Tuning a nanobody against very short patch repair endonuclease

The target is very short patch repair endonuclease from Pseudomonadota: MADTLTPQERSERMRRIRGKNTKPEWLVRRMLHNAGYRYRLHRHSLPGKPDLVFPSRKIAVFVHGCFWHQHQGCKIAHIPKSRSGYWKQKFRRNVERDAANEAALENIGWRVIVVWECETADSESLLLRLTEELRLPSVS

The starting binder is a nanobody of 116 residues: QVQLQESGGGLVQAGGSLRLSCVASGRISDLDQHVWFRQAPGKERKFVAAIVGDLIAAAESVKGRFTISRDNAKNTVHLQMNSLKPEDTAVYYCHSRGKGYYYSYWGKGTQVTVSS

Predicted structure:
Amino acid sequence: MADTLTPQERSERMRRIRGKNTKPEWLVRRMLHNAGYRYRLHRHSLPGKPDLVFPSRKIAVFVHGCFWHQHQGCKIAHIPKSRSGYWKQKFRRNVERDAANEAALENIGWRVIVVWECETADSESLLLRLTEELRLPSVS
Amino acid sequence: QVQLQESGGGLVQAGGSLRLSCVASGRISDLDQHVWFRQAPGKERKFVAAIVGDLIAAAESVKGRFTISRDNAKNTVHLQMNSLKPEDTAVYYCHSRGKGYYYSYWGKGTQVTVSS
Repeated sequence: MADTLTPQERSERMRRIRGKNTKPEWLVRRMLHNAGYRYRLHRHSLPGKPDLVFPSRKIAVFVHGCFWHQHQGCKIAHIPKSRSGYWKQKFRRNVERDAANEAALENIGWRVIVVWECETADSESLLLRLTEELRLPSVS
Repeated sequence: QVQLQESGGGLVQAGGSLRLSCVASGRISDLDQHVWFRQAPGKERKFVAAIVGDLIAAAESVKGRFTISRDNAKNTVHLQMNSLKPEDTAVYYCHSRGKGYYYSYWGKGTQVTVSS
């Protein structure tokens, strides 16, 4: 692999990645990995391409941004200041897509778990809830 | 732990009205996102309208004709459908999610048929 970036460009790029680019999906994956869970990142044959899957348990996990949910447990999203059509359009698209994917997964016997982005801020509470959910038997 | 049951569907002539209801039972104290979807034969399930906290959104095709509302005392979400058109024919599904909970719930659907 050839590295054509200057040292300064490489340092700047690394600083940007390290600083504020942590993704909620990666936090959830790391948390579950450190707790000893064996998951797969996705299976392209599953509706919606879940962020994580547990094939033996038939559990699919989606990590959702709080954008379209207006997270009721978060003070920031309780009353959005912006009423722009962009927000409502984004919300509508995500809700429709997620619901369709969840229905398709349930029709083939999978249980769907959704993790909110804002919940990753309290990793101890989130892990406890995820551990409990992963112990539950299949609904079908 | 939550069960959703839709009602109010049926056969109606174009231009008519129907009021759909979705009643929630079980552990329901934190349900705060409610969505109506519809599915025509052979088509994908499509968004109709949502109520999330104080936020209301509706698909462009139903704006001005359909109104979503909720009655927290009865744990019921309604879809008032006016000026119905044949293209509104579908099975209508209720979808709900709880605040801070990891799962969502679906009803079994209610058929709406609009004849010309």

The target site includes a loop around Q70 and Q72, a helical stretch from F91 to E106, a strand from R111 to W116, and a helical surface bearing L126, R129, L130 and E133. Numbering runs sequentially along each chain and follows no antibody scheme; CDR1, CDR2 and CDR3 are the binder's variable loops. Every structure and binding outcome here is computed, not measured. Each candidate is made from the best design so far, called the baseline, and compared with it. The starting design has no reliably predicted placement on the target.

Following L55→Y in CDR2, the binder is predicted to bind more weakly. Neither version settles into a trustworthy pose, so contacts cannot explain the difference. The starting design remains the baseline.

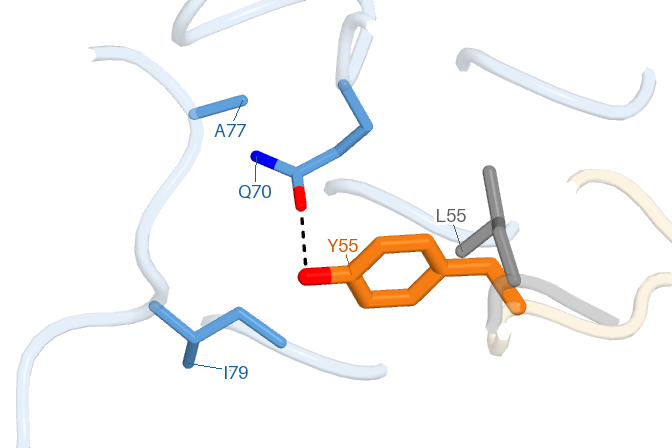
L55→Y near target Q70, A77 and I79, with the old binder laid onto the new pose, the old side chain gray, the new one orange and target residues blue. Dashes in these pictures mark polar contacts in a single prediction; some don't hold up in repeat predictions, and the text doesn't count them.

According to the prediction, G53→N/L55→I/Y102→F makes the binder far better at holding the target. A defined pose now appears. Binder N53 hydrogen-bonds to target Q70 and the backbone of A77, while its own backbone bonds to Q72. Binder I55 nestles among target Q70, I79, F91, R92 and V95. In CDR3, F102 lies against target I113, L126, R129, L130 and E133, whose hydrocarbon portions suit a nonpolar ring. The replacements arrive together, so none can take sole credit, and all enter the baseline.

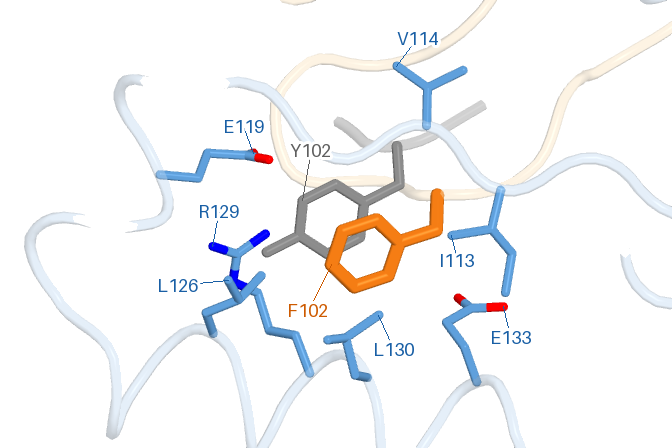
Y102→F among target residues including I113, L126, R129, L130 and E133.

Swapped into the baseline, Y103→F boosts predicted binding. This CDR3 ring rests against target E133 with or without its hydroxyl. Elsewhere, binder W106 shifts its packing from target E106 to A103, and binder H95 loses a hydrogen bond to target E102. These contacts do not clearly explain the gain, but F103 is carried forward.

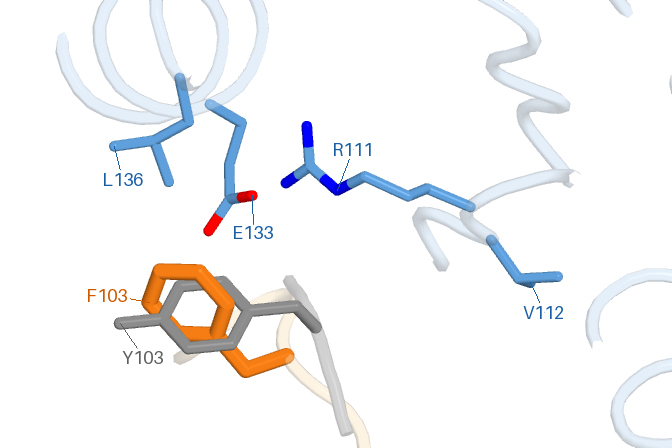
Y103→F beside target R111, V112, E133 and L136.

Swapping in N53→L is expected to leave a much weaker binder. Leucine still touches target Q70 and Q72, but the position's hydrogen bonds to that loop disappear. Leucine is close to asparagine in size and has no polar side-chain atoms, which suggests that filling the space is not enough. N53 stays.

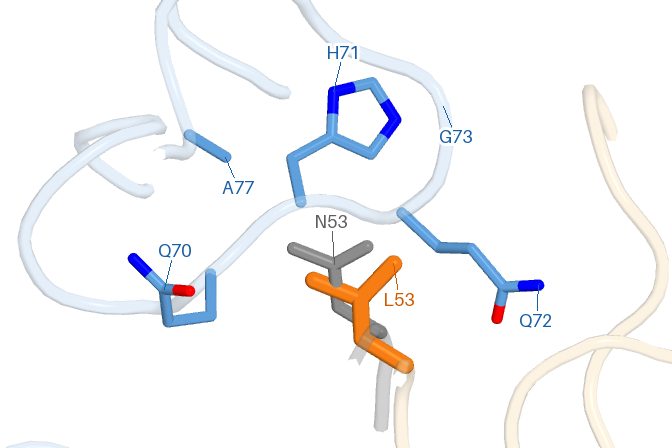
N53→L beside target Q70, H71, Q72, G73 and A77.

Swap in S104→E and the modelled binder ends up far weaker. The CDR3 serine hydrogen-bonds to target E106, whereas glutamate puts a negative charge beside that acidic residue. Repulsion probably outweighs a new hydrogen bond to the backbone of target V112, and the baseline keeps serine.

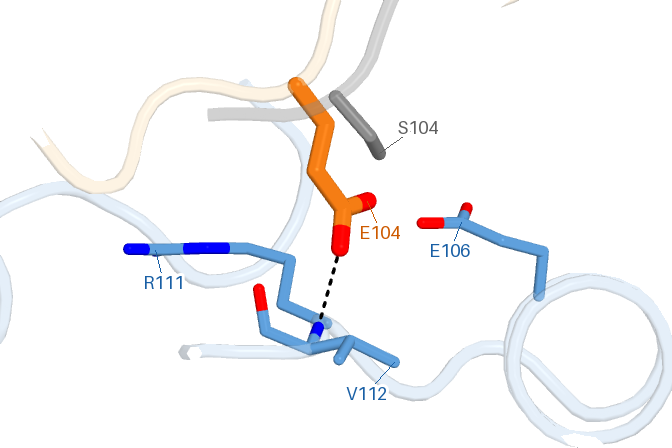
S104→E with target E106, R111 and V112.

Following R97→L in CDR3, predicted binding is much weaker. Leucine preserves the contact with target V114 but cannot replace arginine's salt bridge to target E102. Losing that charge pair is the likely cause, although backbone hydrogen bonds from binder N53 and G100 also vanish. R97 is retained.

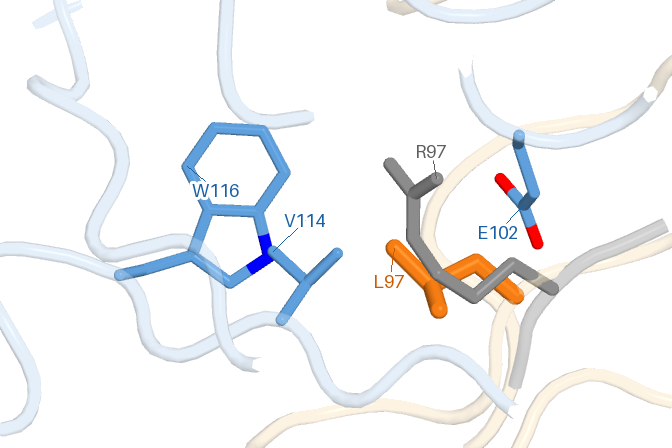
R97→L with target E102, V114 and W116.

According to the prediction, V35→L makes the binder far worse at holding the target. Either side chain at this CDR1 position meets target A99, so the local contact does not explain the drop. The longer leucine may nudge the binder out of position, since binder N53 loses its backbone bond to target Q72 and binder A57 leaves target R92. Valine stays.

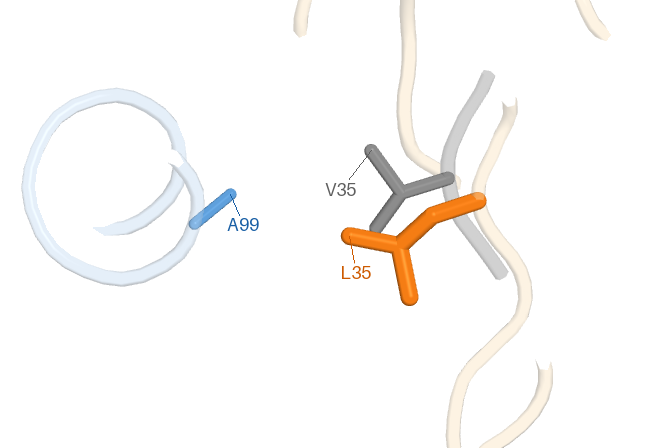
V35→L next to target A99.

Introduced into the baseline, F102→K severely impairs computed binding. Phenylalanine lies against target I113, V114, R129, L130 and E133, while lysine finds no lasting partner. A flexible, charged chain is probably a poor substitute for a ring on this largely nonpolar patch, even with an acidic residue nearby. The replacement is dropped.

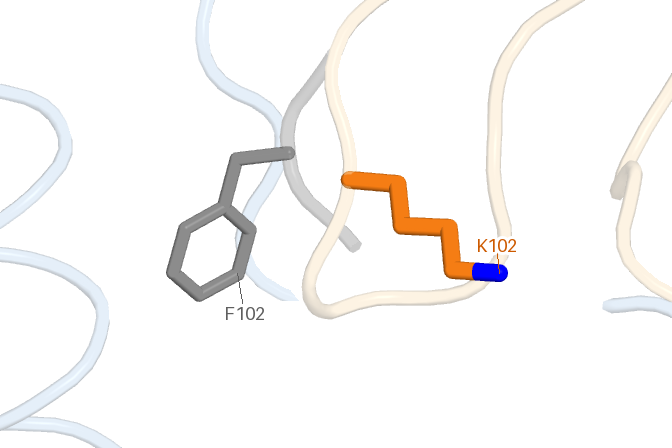
F102→K, with the old binder laid onto the new pose and no target residue close enough to draw.

Swapping in F103→H leaves a much weaker binder in the model. The more polar histidine fails to maintain phenylalanine's contact with target E133, and distant CDR2 contacts with target A77 and I79 also lapse. Since tyrosine also does worse than phenylalanine, the position seems to prefer a wholly nonpolar ring. F103 remains.

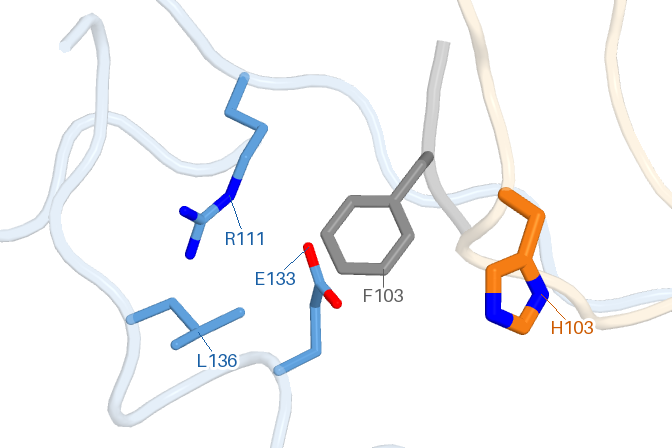
F103→H near target R111, E133 and L136.

Swap in N53→I and the binder ends up far weaker by prediction. Isoleucine keeps only a contact with target Q72 and makes no hydrogen bonds, while nearby binder I55 loses touch with target I79 and V95. As with leucine, a nonpolar side chain appears unsuited to this loop, and the baseline is unchanged.

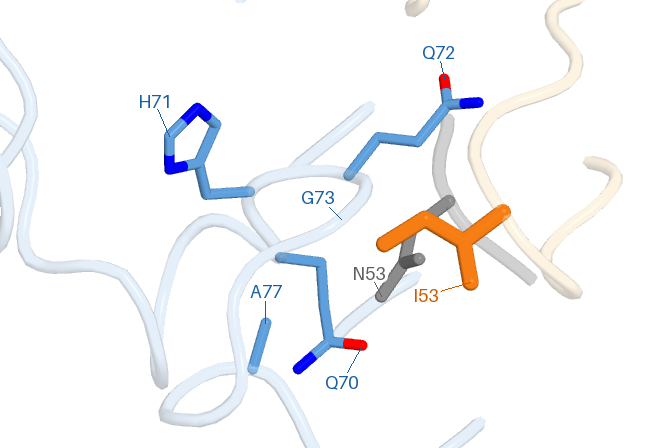
N53→I beside target Q70, H71, Q72, G73 and A77.

Following I56→Q in CDR2, the binder is expected to bind more weakly. Isoleucine hydrogen-bonds to target R92 through its backbone, whereas glutamine only grazes that residue. Both have the same backbone atoms, so the side chain may matter by holding them in place. I56 is kept.

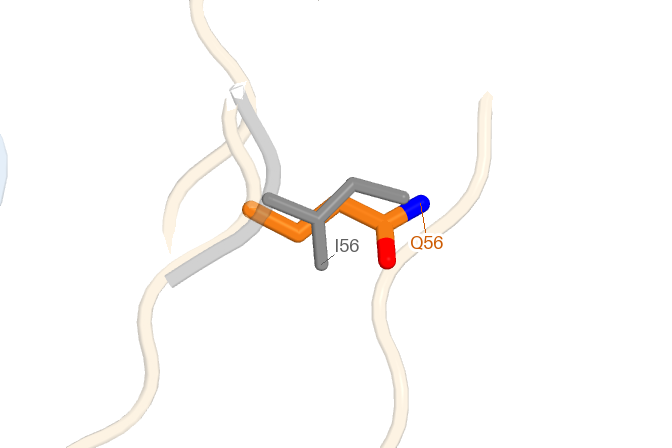
I56→Q, with no target residue near enough to be drawn.

According to the prediction, Y101→G makes the binder better at holding the target. The CDR3 tyrosine has no persistent target contact, but glycine forms a backbone-to-backbone hydrogen bond with target V114. Binder R97 also gains a salt bridge to target E106, along with packing against V112 and a bond to its backbone. Removing the bulky ring plausibly lets the loop approach the target strand. This candidate becomes the baseline.

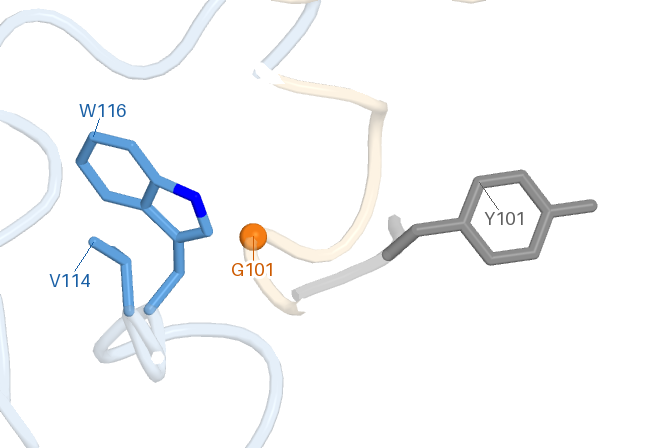
Y101→G near target V114 and W116, with the old binder laid onto the new pose.

Swapped into the baseline, G100→D does not appreciably alter predicted binding. Glycine's backbone hydrogen bond to target R129 gives way to faint contacts with target V114, E119 and R129. The contacts do not show why losing that bond costs so little. G100 stays.

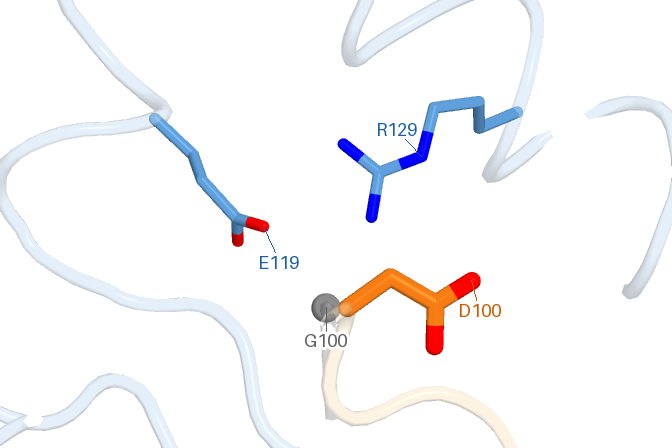
G100→D with target E119 and R129.

Swapping in V35→F/A57→I/G101→D is predicted to leave a far weaker binder. Binder F35 still meets target A99, and I57 keeps alanine's contacts with target R92 and V95. Binder D101 loses the backbone bond to target V114, though binder F102 picks one up. Binder H95 also loses its bond to target E106. Each replacement adds bulk, so crowding is plausible, but the blame cannot be divided. None is kept.

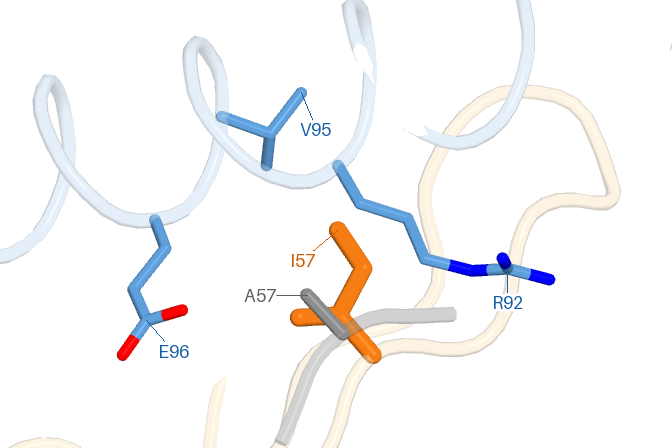
A57→I against target R92, V95 and E96.

Swap in N53→T/G101→M/F102→Y and computed binding ends up much weaker. Threonine touches target Q72 without asparagine's hydrogen bonds. Methionine gives up the backbone bond to target V114 and reaches V115, L126, R129 and L130, while tyrosine retains only target R129 and E133. Methionine may be competing with the ring for the same patch, though these effects cannot be separated. The baseline stands.

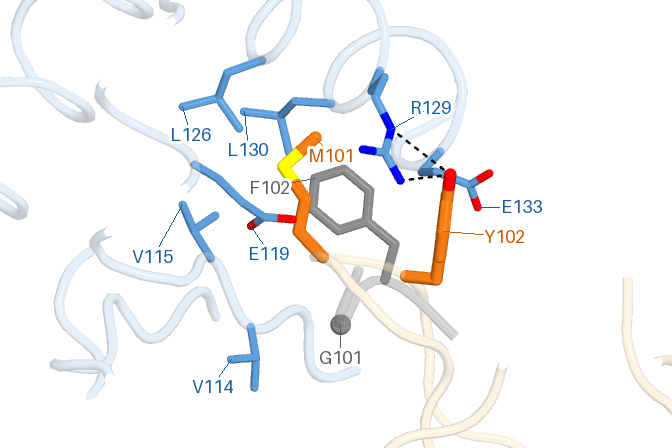
F102→Y and G101→M among target residues including V114, V115, L126, R129, L130 and E133.

Following L31→F/Q33→R/V52→Q, the binder is predicted to bind more strongly. In CDR1, R33 turns a hydrogen bond with target E102 into a salt bridge and leans on target A99. In CDR2, Q52 keeps valine's contact with target V95 and adds hydrogen bonds to the backbone of target H69 and Q70. Binder F31 only brushes target Q72, where leucine had no stable contact. Binder D32 and N53 also gain bonds to target W116 and G73, respectively. The added polar contacts probably help, though no replacement is tested alone, and all three join the baseline.

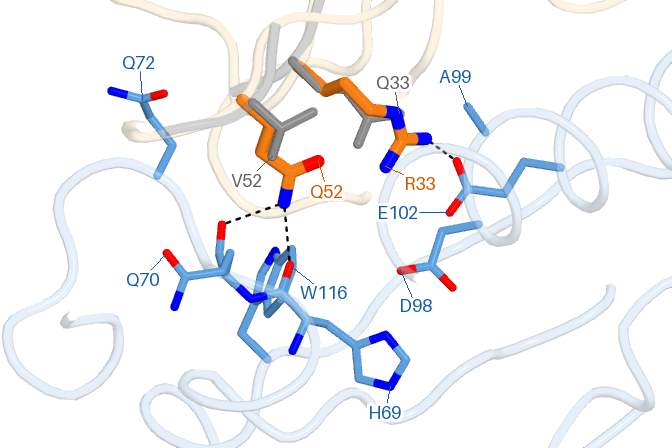
V52→Q and Q33→R with target residues including H69, Q70, A99 and E102.

According to the prediction, N53→H makes the binder neither noticeably better nor worse at holding the target. Histidine loses the hydrogen bond to target Q70 but preserves those involving Q72 and the backbone of G73 and A77. Unlike leucine and isoleucine, its side chain can donate hydrogen bonds, which may be why it is tolerated. The baseline keeps N53.

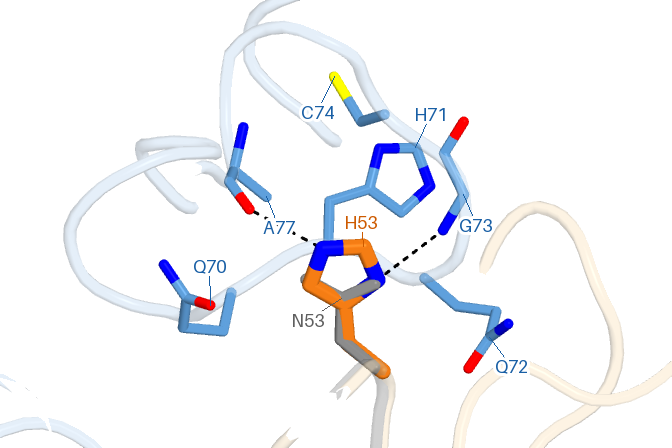
N53→H beside target Q70, H71, Q72, G73, C74 and A77.

The best design overall carries L31→F/Q33→R/V52→Q/G53→N/L55→I/Y101→G/Y102→F/Y103→F. Its interface is confidently modelled, and it is predicted to bind far better than the start.

Its sequence is: QVQLQESGGGLVQAGGSLRLSCVASGRISDFDRHVWFRQAPGKERKFVAAIQNDIIAAAESVKGRFTISRDNAKNTVHLQMNSLKPEDTAVYYCHSRGKGGFFSYWGKGTQVTVSS

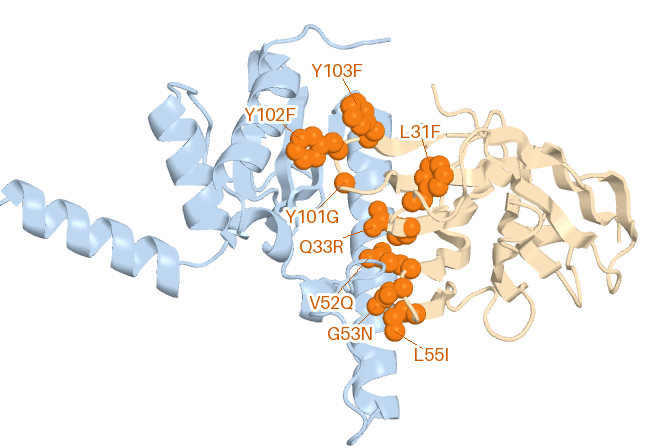
The whole final complex, with the target pale blue, the binder pale orange and side chains that differ from the start as orange spheres.

At the target loop around Q70, the predictions favor binder side chains that can reach its backbone with hydrogen bonds: asparagine or histidine at 53, probably supported by glutamine at 52. Leucine and isoleucine at 53 are best avoided. Beside them, binder I55 supplies nonpolar packing around target I79, F91 and V95, and binder I56 is preferred to glutamine.

Along the target helix, the predictions favor meeting the acidic E102 and E106 with arginine at binder 97, probably another at 33, and a small hydrogen-bonding serine at 104, where glutamate is costly. Opposite target A99, binder position 35 does best as valine among the residues tried.

At the target strand and the patch around I113 and L130, the predictions favor glycine at binder 101, allowing a backbone bond to target V114, followed by phenylalanines at 102 and 103. The things to avoid there are bulk at 101 and charged or more polar substitutes for either ring.